A minibinder against 6-carboxy-5,6,7,8-tetrahydropterin synthase

The binder covered a surface of Thermoanaerobaculum 6-carboxy-5,6,7,8-tetrahydropterin synthase that ran from a histidine-rich loop and exposed strand edge, past a methionine, to a helix lined with nonpolar side chains and followed by a glutamate. All structures and outcomes described here were computed, and none was confirmed by experiment.

Target sequence, possibly one domain of the enzyme: MGSFRVAKQFTFDAGHRLVSHPELCRHLHGHTYRVEVVLEAPSLDPNAMVCDYKALSLLVRSVLAPLDHAMILWREDPLRGVLEQAGERVVVLDAEPSAEVLAQHLFSEIKKVLAQAAAEPQRVAPYRWRPEIRLVSVRLWETPTTWAEYSEA

Starting binder, 94 residues: GEEKARLRAIVLKNPKTGKSVSFIYTEDEDGNPIPGGWPNSPFGQRIFVIAAAHLFGLDYKKLDTEEVFKVLVKANKENKTYEEIKKELKKLIQ

In silico complex, binder last:
């Protein structure tokens, strides 16, 4: 039996660093990140779609909004407290915020909001979110030519 | 058009404590910071200035971000010492 896949890309601007990195990535720097979200479903809805792209956008942007113009820092980064005390937006991760770690983080957060939308239809009203829609992968670009991806079988 | 950009690092280190703060920015072929984008955006500059002020023991709220960033870029290119930079930044305190 076949399945259907759709994908959509999003962007956000954020800064980060890899505290222990031996080269340039240890310095404070940032990217316009590009995020690709791939979904799969075994069937189509009454409109012949996996989902409405506007509903997908509402859900994904709710995950990305806290990251936009934020510093993404490892919990143990010594600058975390300094920036938080200054009132800057800091998103804390349990590991060095490499593209791989961030892709996994985004996958986990997006998976959560998709499940919430399936359980609470008002989250995407007037659209609906079907529970059989599966999050396949999240791919994250730090530059136009380099990406990291997290996926679950 | 095509735009050529070069990555540069500013590394600030307190020689007595060993603490450091560093920042990557982009510049054009003439050595001028390229406006826009994270590295040279108001957001990126603000983050670096907050971190730098902390390193120097200065109150970032009394400092103008754009003025401080320009001083730090120039000081980096001139290889100024921690104490020379701190003295210059103190002149900017309001």
């Amino acid at each position: 039996m076949g399945s259907f896949r759709v994908a959509k890309q999003f962007t956000f601007d954020a800064g980060h660093r890899l505290v222990s990195h031996p080269e340039l990535c240890r310095h404070l720097h940032g990217h316009t990140y590009r995020v690709e979200v791939v979904l799969e479903a075994p069937s189509l809805d009454p409109n012949a779609m996996v989902c409405d792209y506007k509903a997908l956008s509402l859900l994904v942007r709710s995950v990305l909004a806290p990251l936009d113009h934020a510093m993404i820092l490892w919990r143990e980064d010594p600058l975390r407290g300094v920036l938080e005390q200054a009132g800057e937006r800091v998103v804390v991760l349990d590991a060095e915020p490499s593209a791989e770690v961030l892709a996994q983080h985004l996958f986990s957060e997006i998976k959560k909001v998709l499940a919430q939308a399936a359980a609470e239809p008002q989250r995407v009203a007037p659209y609906r979110w079907r529970p059989e829609i599966r999050l396949v992968s999240v791919r994250l670009w730090e530059t136009p030519t380099t990406w990291a991806e997290y996926s679950e079988a | 058009g095509e735009e050529k950009a070069r990555l540069r690092a500013i590394v600030l280190k307190n020689p007595k404590t060993g603490k450091s703060v560093s920042f990557i920015y982009t510049e054009d072929e003439d050595g001028n910071p390229i406006p826009g984008g994270w590295p040279n955006s108001p957001f990126g500059q603000r983050i670096f200035v907050i971190a730098a002020a902390h390193l120097f023991g200065l109150d970032y709220k009394k400092l103008d971000t754009e003025e401080v960033f320009k001083v730090l870029v120039k000081a980096n290119k001139e290889n100024k010492t921690y104490e020379e930079i701190k003295k210059e930044l103190k002149k900017l305190i309001q």

In the starting design, which was the first running best, the binder's second strand paired with the target backbone at Leu28. A binder loop lay over target Gly15, His29 and Gly30, and the binder's first helix extended from target Met71 to the target helix.

The first candidate changed binder tryptophan 38 to lysine and isoleucine 50 to threonine. The tryptophan, in the loop, had covered target Gly15, His29, Gly30 and Met71, while the isoleucine, in the helix, had met Leu83, Ala86 and Glu88. Computed binding went down sharply, and the binder could not be placed reliably. Both changes traded nonpolar bulk for polarity, and either could have been responsible.

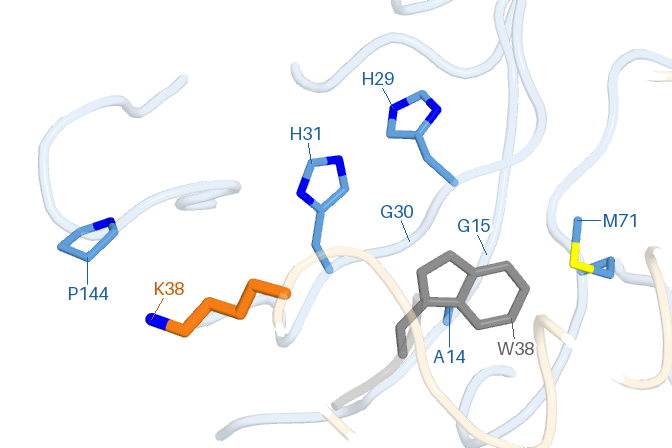
Tryptophan 38 to lysine, overlaid on the earlier pose near target Gly15, His29, Gly30 and Met71, with the old side chain gray, the new one orange and target residues blue. These views use one predicted model apiece and draw its polar contacts as dashes; a bond that most other predictions lack is treated as absent in the text.

Next came isoleucine 24 to valine in the binder's second strand and isoleucine 47 to proline in its helix. The former had touched target Leu24, His27 and His29, and the latter Met71, Leu83 and Glu88. The pair was predicted to destabilize the complex. Valine kept the backbone bond to Leu28 but otherwise reached only His27, and proline lost Glu88. Binder Phe48 gained target Leu28 as Phe43 left Met71. A shorter strand side chain and a proline-strained helix were both plausible causes.

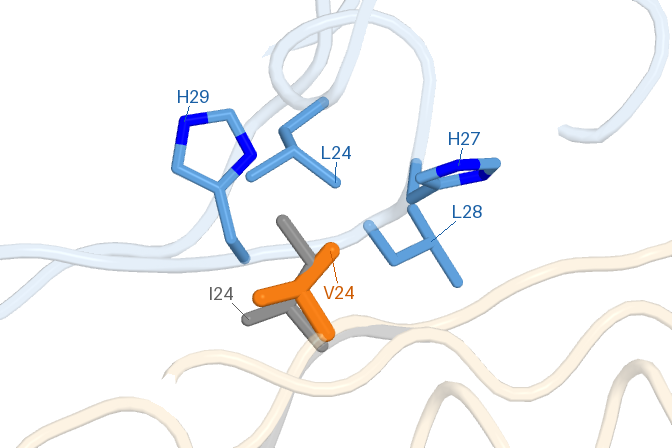
Isoleucine 24 to valine beside target Leu24, His27, Leu28 and His29.

Binder tryptophan 38 to phenylalanine was then combined with phenylalanine 43 to leucine. The tryptophan had spanned target Gly15, His29, Gly30 and Met71, and the helix residue Phe43 had rested on His69, Ala70 and Met71. This candidate was expected to be a weaker binder. Phe38 retained the tryptophan's partners and added Ala14, whereas Leu43 held only His69. That pointed toward position 43, although the smaller ring at 38 may also have mattered.

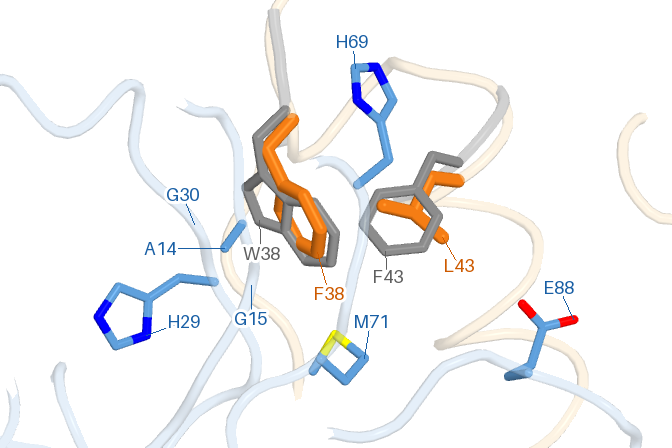
Tryptophan 38 to phenylalanine and phenylalanine 43 to leucine, with target Gly15, His29, His69 and Met71.

A single change, phenylalanine 43 to threonine, replaced the binder ring lying on target His69, Ala70 and Met71. Computed binding fell. Threonine only grazed His69, suggesting that a small polar side chain could not cover this patch.

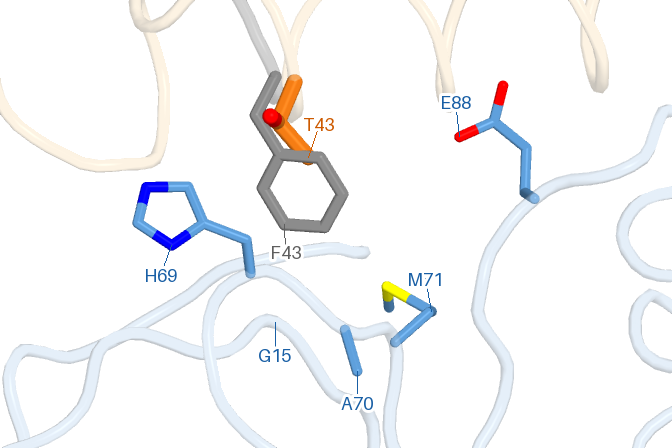
Phenylalanine 43 to threonine near target His69, Ala70 and Met71.

The next candidate carried alanine 9 to valine, isoleucine 24 to leucine and histidine 54 to aspartate. Binder Ala9, in the first strand, had touched target His27; Ile24 had touched Leu24, His27 and His29; and His54, in the helix, had touched Val82. Computed binding went up, and all three changes entered the running best. Val9 and Asp54 kept their predecessors' partners, while binder Leu24 kept the backbone pairing but let go of His27. Valine may have filled the space beside His27 better, but the contacts did not explain the gain or single out a change.

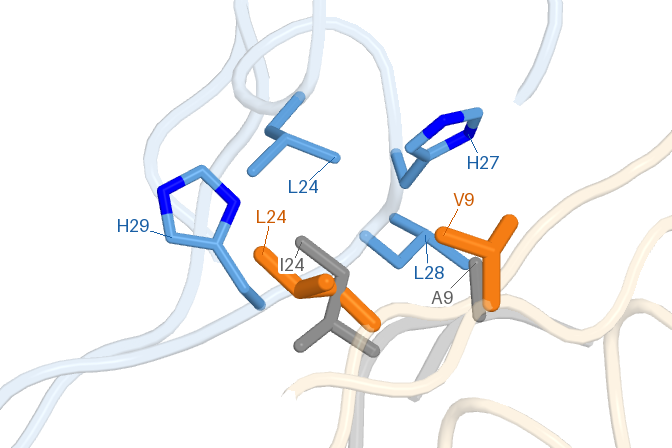
Isoleucine 24 to leucine and alanine 9 to valine beside target Leu24, His27, Leu28 and His29.

Binder leucine 24 to proline altered a residue that lay against target Leu24 and His29 and paired with the Leu28 backbone. It was predicted to destabilize the complex severely. Proline touched His27, Leu28 and His29, but the backbone bond vanished, as did binder Phe23's contact with Leu28. Proline has no amide hydrogen to donate and fits strands poorly, which probably disrupted the pairing.

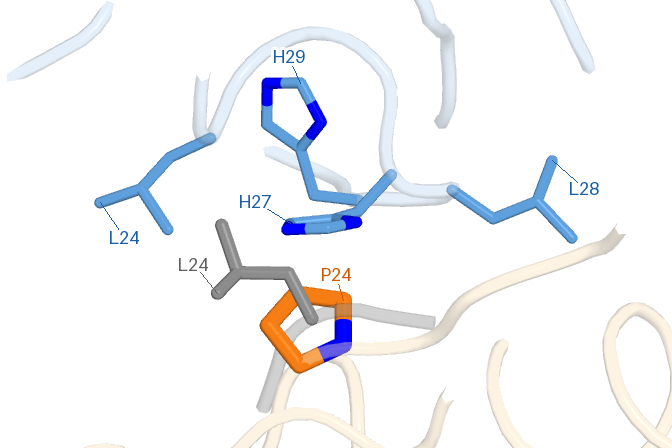
Leucine 24 to proline at target Leu24, His27, Leu28 and His29.

Tryptophan 38 to glycine removed the binder side chain over target Gly15, His29, Gly30 and Met71. The result was expected to be a much weaker binder. Glycine merely brushed Gly30, His31 and Thr32. Target glycines leave backbone exposed for a flat ring to lie on, and losing that cover, perhaps along with loop rigidity, likely explained the drop.

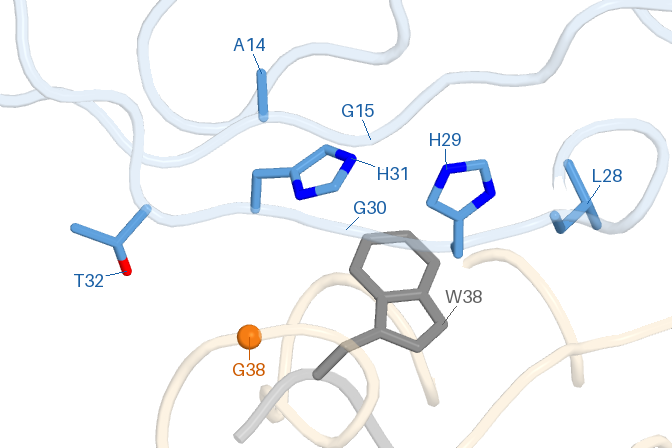
Tryptophan 38 to glycine near target Gly15, His29, Gly30, His31 and Thr32.

Phenylalanine 23 to histidine, in the binder's second strand, came with isoleucine 47 to leucine. Phe23 had leaned on target Leu28, and Ile47 on Met71, Leu83 and Glu88. Computed binding dropped steeply. His23 made only faint contact with His27 and Leu28, and Leu47 lost Leu83. Binder Phe43 also left Met71, and Ala51 left Leu79. Leucine's different branching may have unseated the helix, though the histidine's share could not be separated.

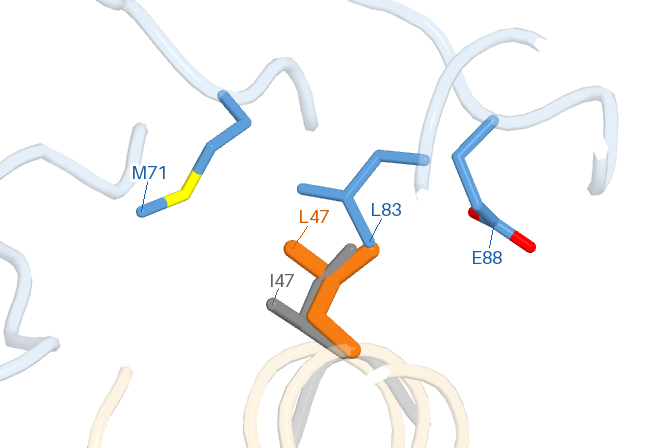
Isoleucine 47 to leucine among target Met71, Leu83 and Glu88.

Another candidate joined tryptophan 38 to leucine with phenylalanine 43 to arginine. The binder's tryptophan had covered the patch around target Gly30, and its phenylalanine had reached Ala14, His69, Ala70 and Met71. The prediction was for a far weaker binder, with no dependable position on the target. Removing both rings while bringing a charge near Met71 probably left too little nonpolar contact.

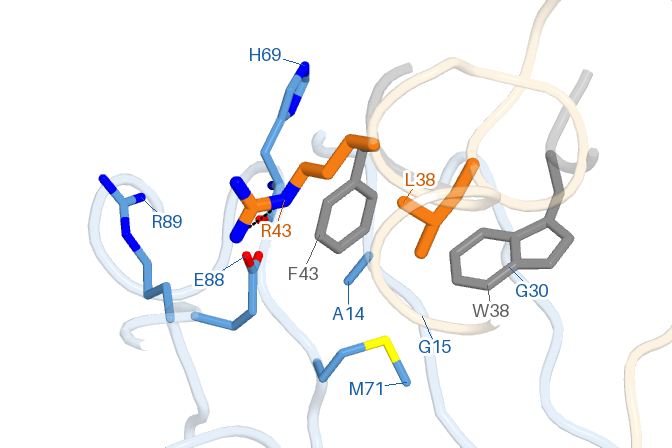
Tryptophan 38 to leucine and phenylalanine 43 to arginine, with target Gly15, Gly30, His69 and Met71.

Phenylalanine 23 to lysine was tried with proline 39 to glutamate. Binder Phe23 had touched target Leu28, while Pro39, in the loop, had no consistent partner. The pair was predicted to stabilize the complex, and both changes joined the running best. Lys23 still lay against Leu28, presumably through its hydrocarbon stem, so no ring was needed there. Glu39 lightly touched His29 and Gly30. A freer loop may have helped, but these small differences did not account for the gain.

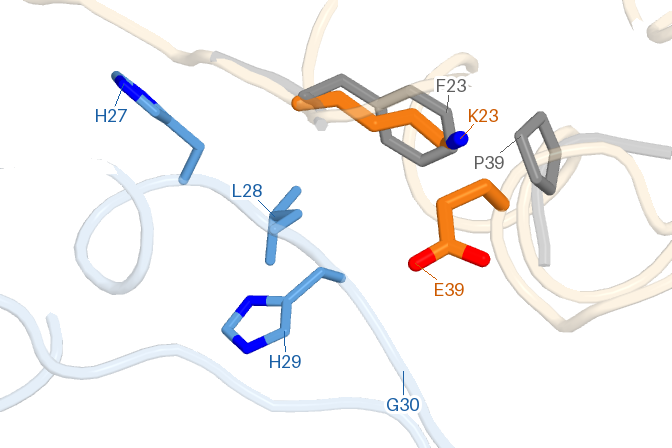
Phenylalanine 23 to lysine and proline 39 to glutamate beside target His27, Leu28, His29 and Gly30.

In the binder helix, isoleucine 50 to lysine accompanied aspartate 54 to glutamate. Ile50 had sat against target Leu83, Ala86 and Glu88, and Asp54 against Val82. Computed binding went down by a large margin, leaving the binder's placement uncertain. Despite the nearby Glu88, a long charged side chain may have suited the nonpolar surface at position 50 poorly, though the change at 54 was not tested alone.

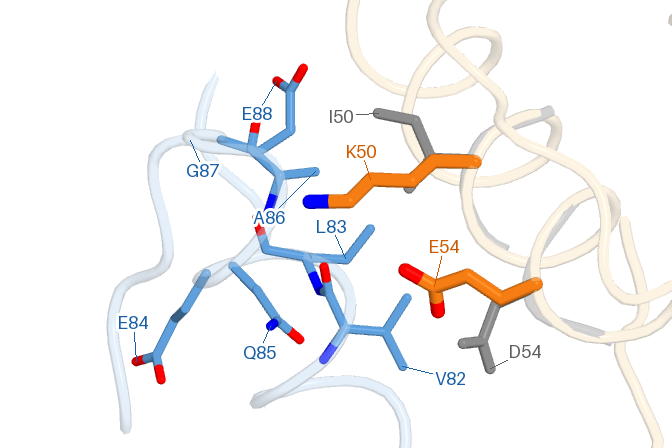
Isoleucine 50 to lysine and aspartate 54 to glutamate, overlaid on the earlier pose near target Val82, Leu83, Ala86 and Glu88.

Phenylalanine 43 to tryptophan enlarged the binder ring on target His69, Ala70 and Met71. Computed binding stayed about level, and the running best was kept. Tryptophan gained Asp13 and Ala14 but lost Met71, and binder Arg46 no longer lay against Glu88. The gains and losses seemed to cancel.

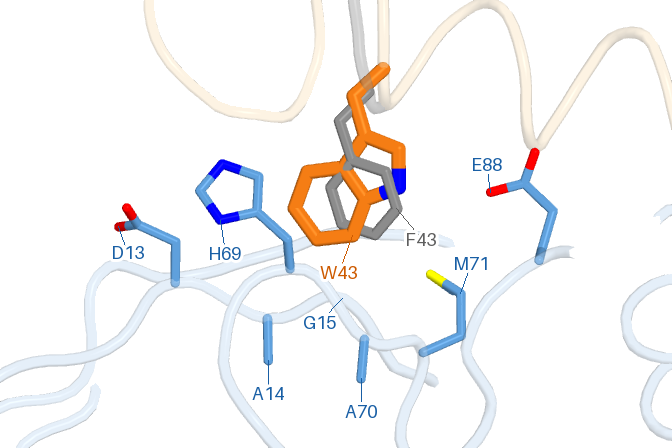
Phenylalanine 43 to tryptophan among target Asp13, Ala14, His69, Ala70 and Met71.

Isoleucine 50 to methionine changed only the binder residue facing target Leu83, Ala86 and Glu88. It was predicted to destabilize the complex greatly, and no trustworthy arrangement emerged. Since methionine is also nonpolar, the site appeared to depend on isoleucine's compact, branched shape as well as its hydrophobicity.

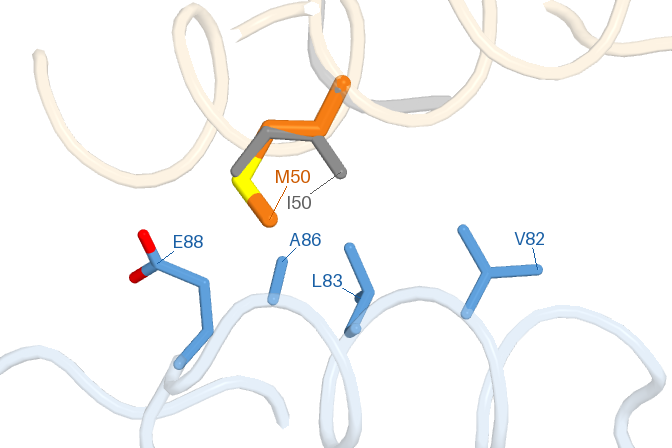
Isoleucine 50 to methionine, overlaid on the earlier pose near target Leu83, Ala86 and Glu88.

Glycine 37 to proline, in the binder loop, was paired with aspartate 54 to asparagine. Gly37 had no regular target contact, and Asp54 had touched Val82. Computed binding was essentially unchanged, so neither was carried forward. Pro37 reached Thr32, Asn54 stayed on Val82, and binder Glu39 formed a hydrogen bond to the Gly30 backbone. The added contacts brought no net benefit, and a negative charge at 54 seemed dispensable.

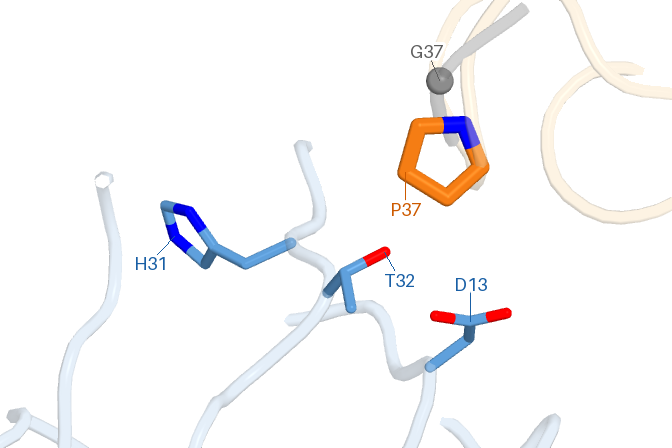
Glycine 37 to proline near target Asp13, His31 and Thr32.

Alanine 51 to leucine lengthened a binder helix residue that had reached only target Leu79. This candidate was expected to be a stronger binder and became the running best. Leucine touched Leu79, Val82 and Leu83, while binder Ile50 gave up Leu83. The larger side chain probably filled a nonpolar space that alanine had left open.

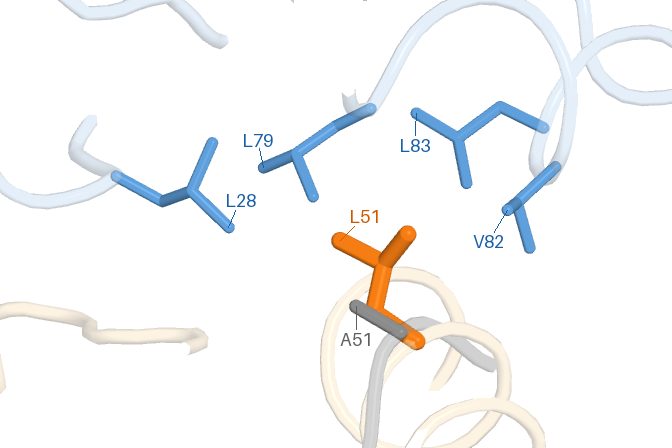
Alanine 51 to leucine against target Leu79, Val82 and Leu83.

Binder leucine 24 to arginine replaced a side chain then touching target Leu24, His27 and His29. Computed binding went down. Arginine kept those partners and the Leu28 pairing and added a hydrogen bond to the target Leu24 backbone, a residue that binder Leu7 now touched too. The contacts did not explain the loss, but partly burying a charge may have cost more than the new bond returned.

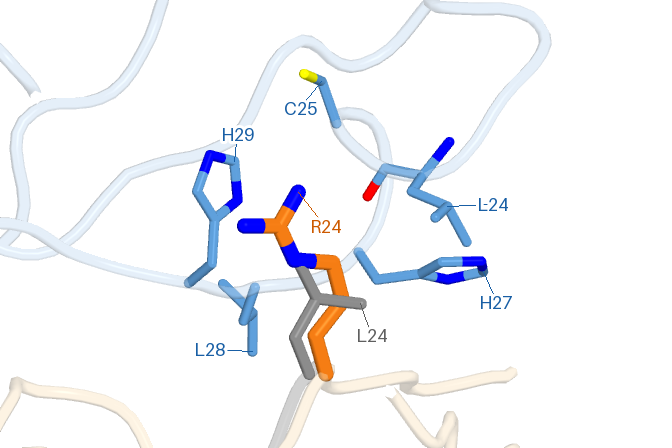
Leucine 24 to arginine beside target Leu24, His27, Leu28 and His29.

Valine 9 to alanine was combined with phenylalanine 48 to lysine. Binder Val9 had touched target His27, and Phe48, in the helix, had only skimmed Leu28. The pair was predicted to destabilize the complex markedly. Ala9 still met His27, Lys48 had no lasting target contact, and binder Trp38 lost a contact with Leu28. Alanine had been tolerated in the starting design, so Phe48 may have been supporting the binder's own fold, though neither change was isolated.

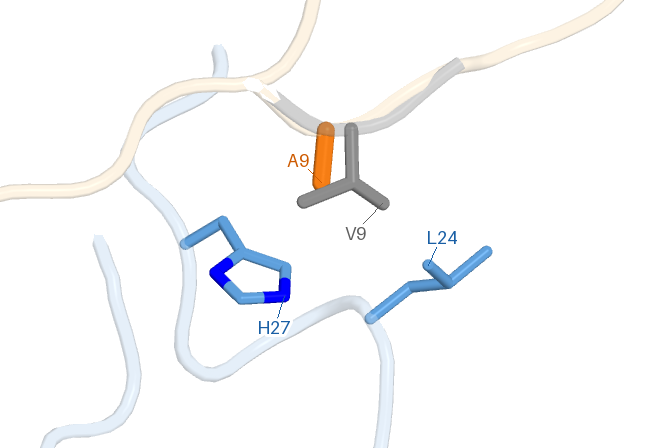
Valine 9 to alanine near target Leu24 and His27.

The best design overall was the candidate that introduced alanine 51 to leucine. It also carried alanine 9 to valine, phenylalanine 23 to lysine, isoleucine 24 to leucine, proline 39 to glutamate and histidine 54 to aspartate. Its computed binding was far above that of the start, and its interface was predicted with confidence.

Final binder: GEEKARLRVIVLKNPKTGKSVSKLYTEDEDGNPIPGGWENSPFGQRIFVILAADLFGLDYKKLDTEEVFKVLVKANKENKTYEEIKKELKKLIQ

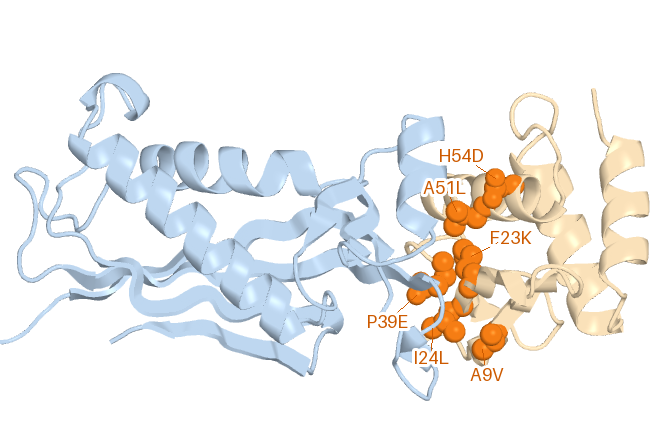
The whole final complex, with the target pale blue, the binder pale orange and side chains that differ from the start as orange spheres.

Against this target, the predictions favored a binder strand paired with the Leu28 backbone through positions 22 and 24, with a nonpolar side chain such as leucine at 24. They favored tryptophan at binder position 38 over target Gly15, His29 and Gly30, and an aromatic ring at 43, where phenylalanine and tryptophan served about equally. Along the binder helix, they favored keeping isoleucine at 47 and 50 and placing leucine at 51 against target Leu79, Val82 and Leu83. Binder Ser22 hydrogen-bonded to target His27, Arg46 formed a salt bridge with Glu88 and Tyr60 bonded to the Ala86 backbone, but none was varied. Polar side chains were accommodated at binder positions 23, 39 and 54. The predictions argued against proline or arginine at 24, glycine at 38, threonine at 43 and methionine at 50, and, less directly, against charges at 38, 43, 48 and 50.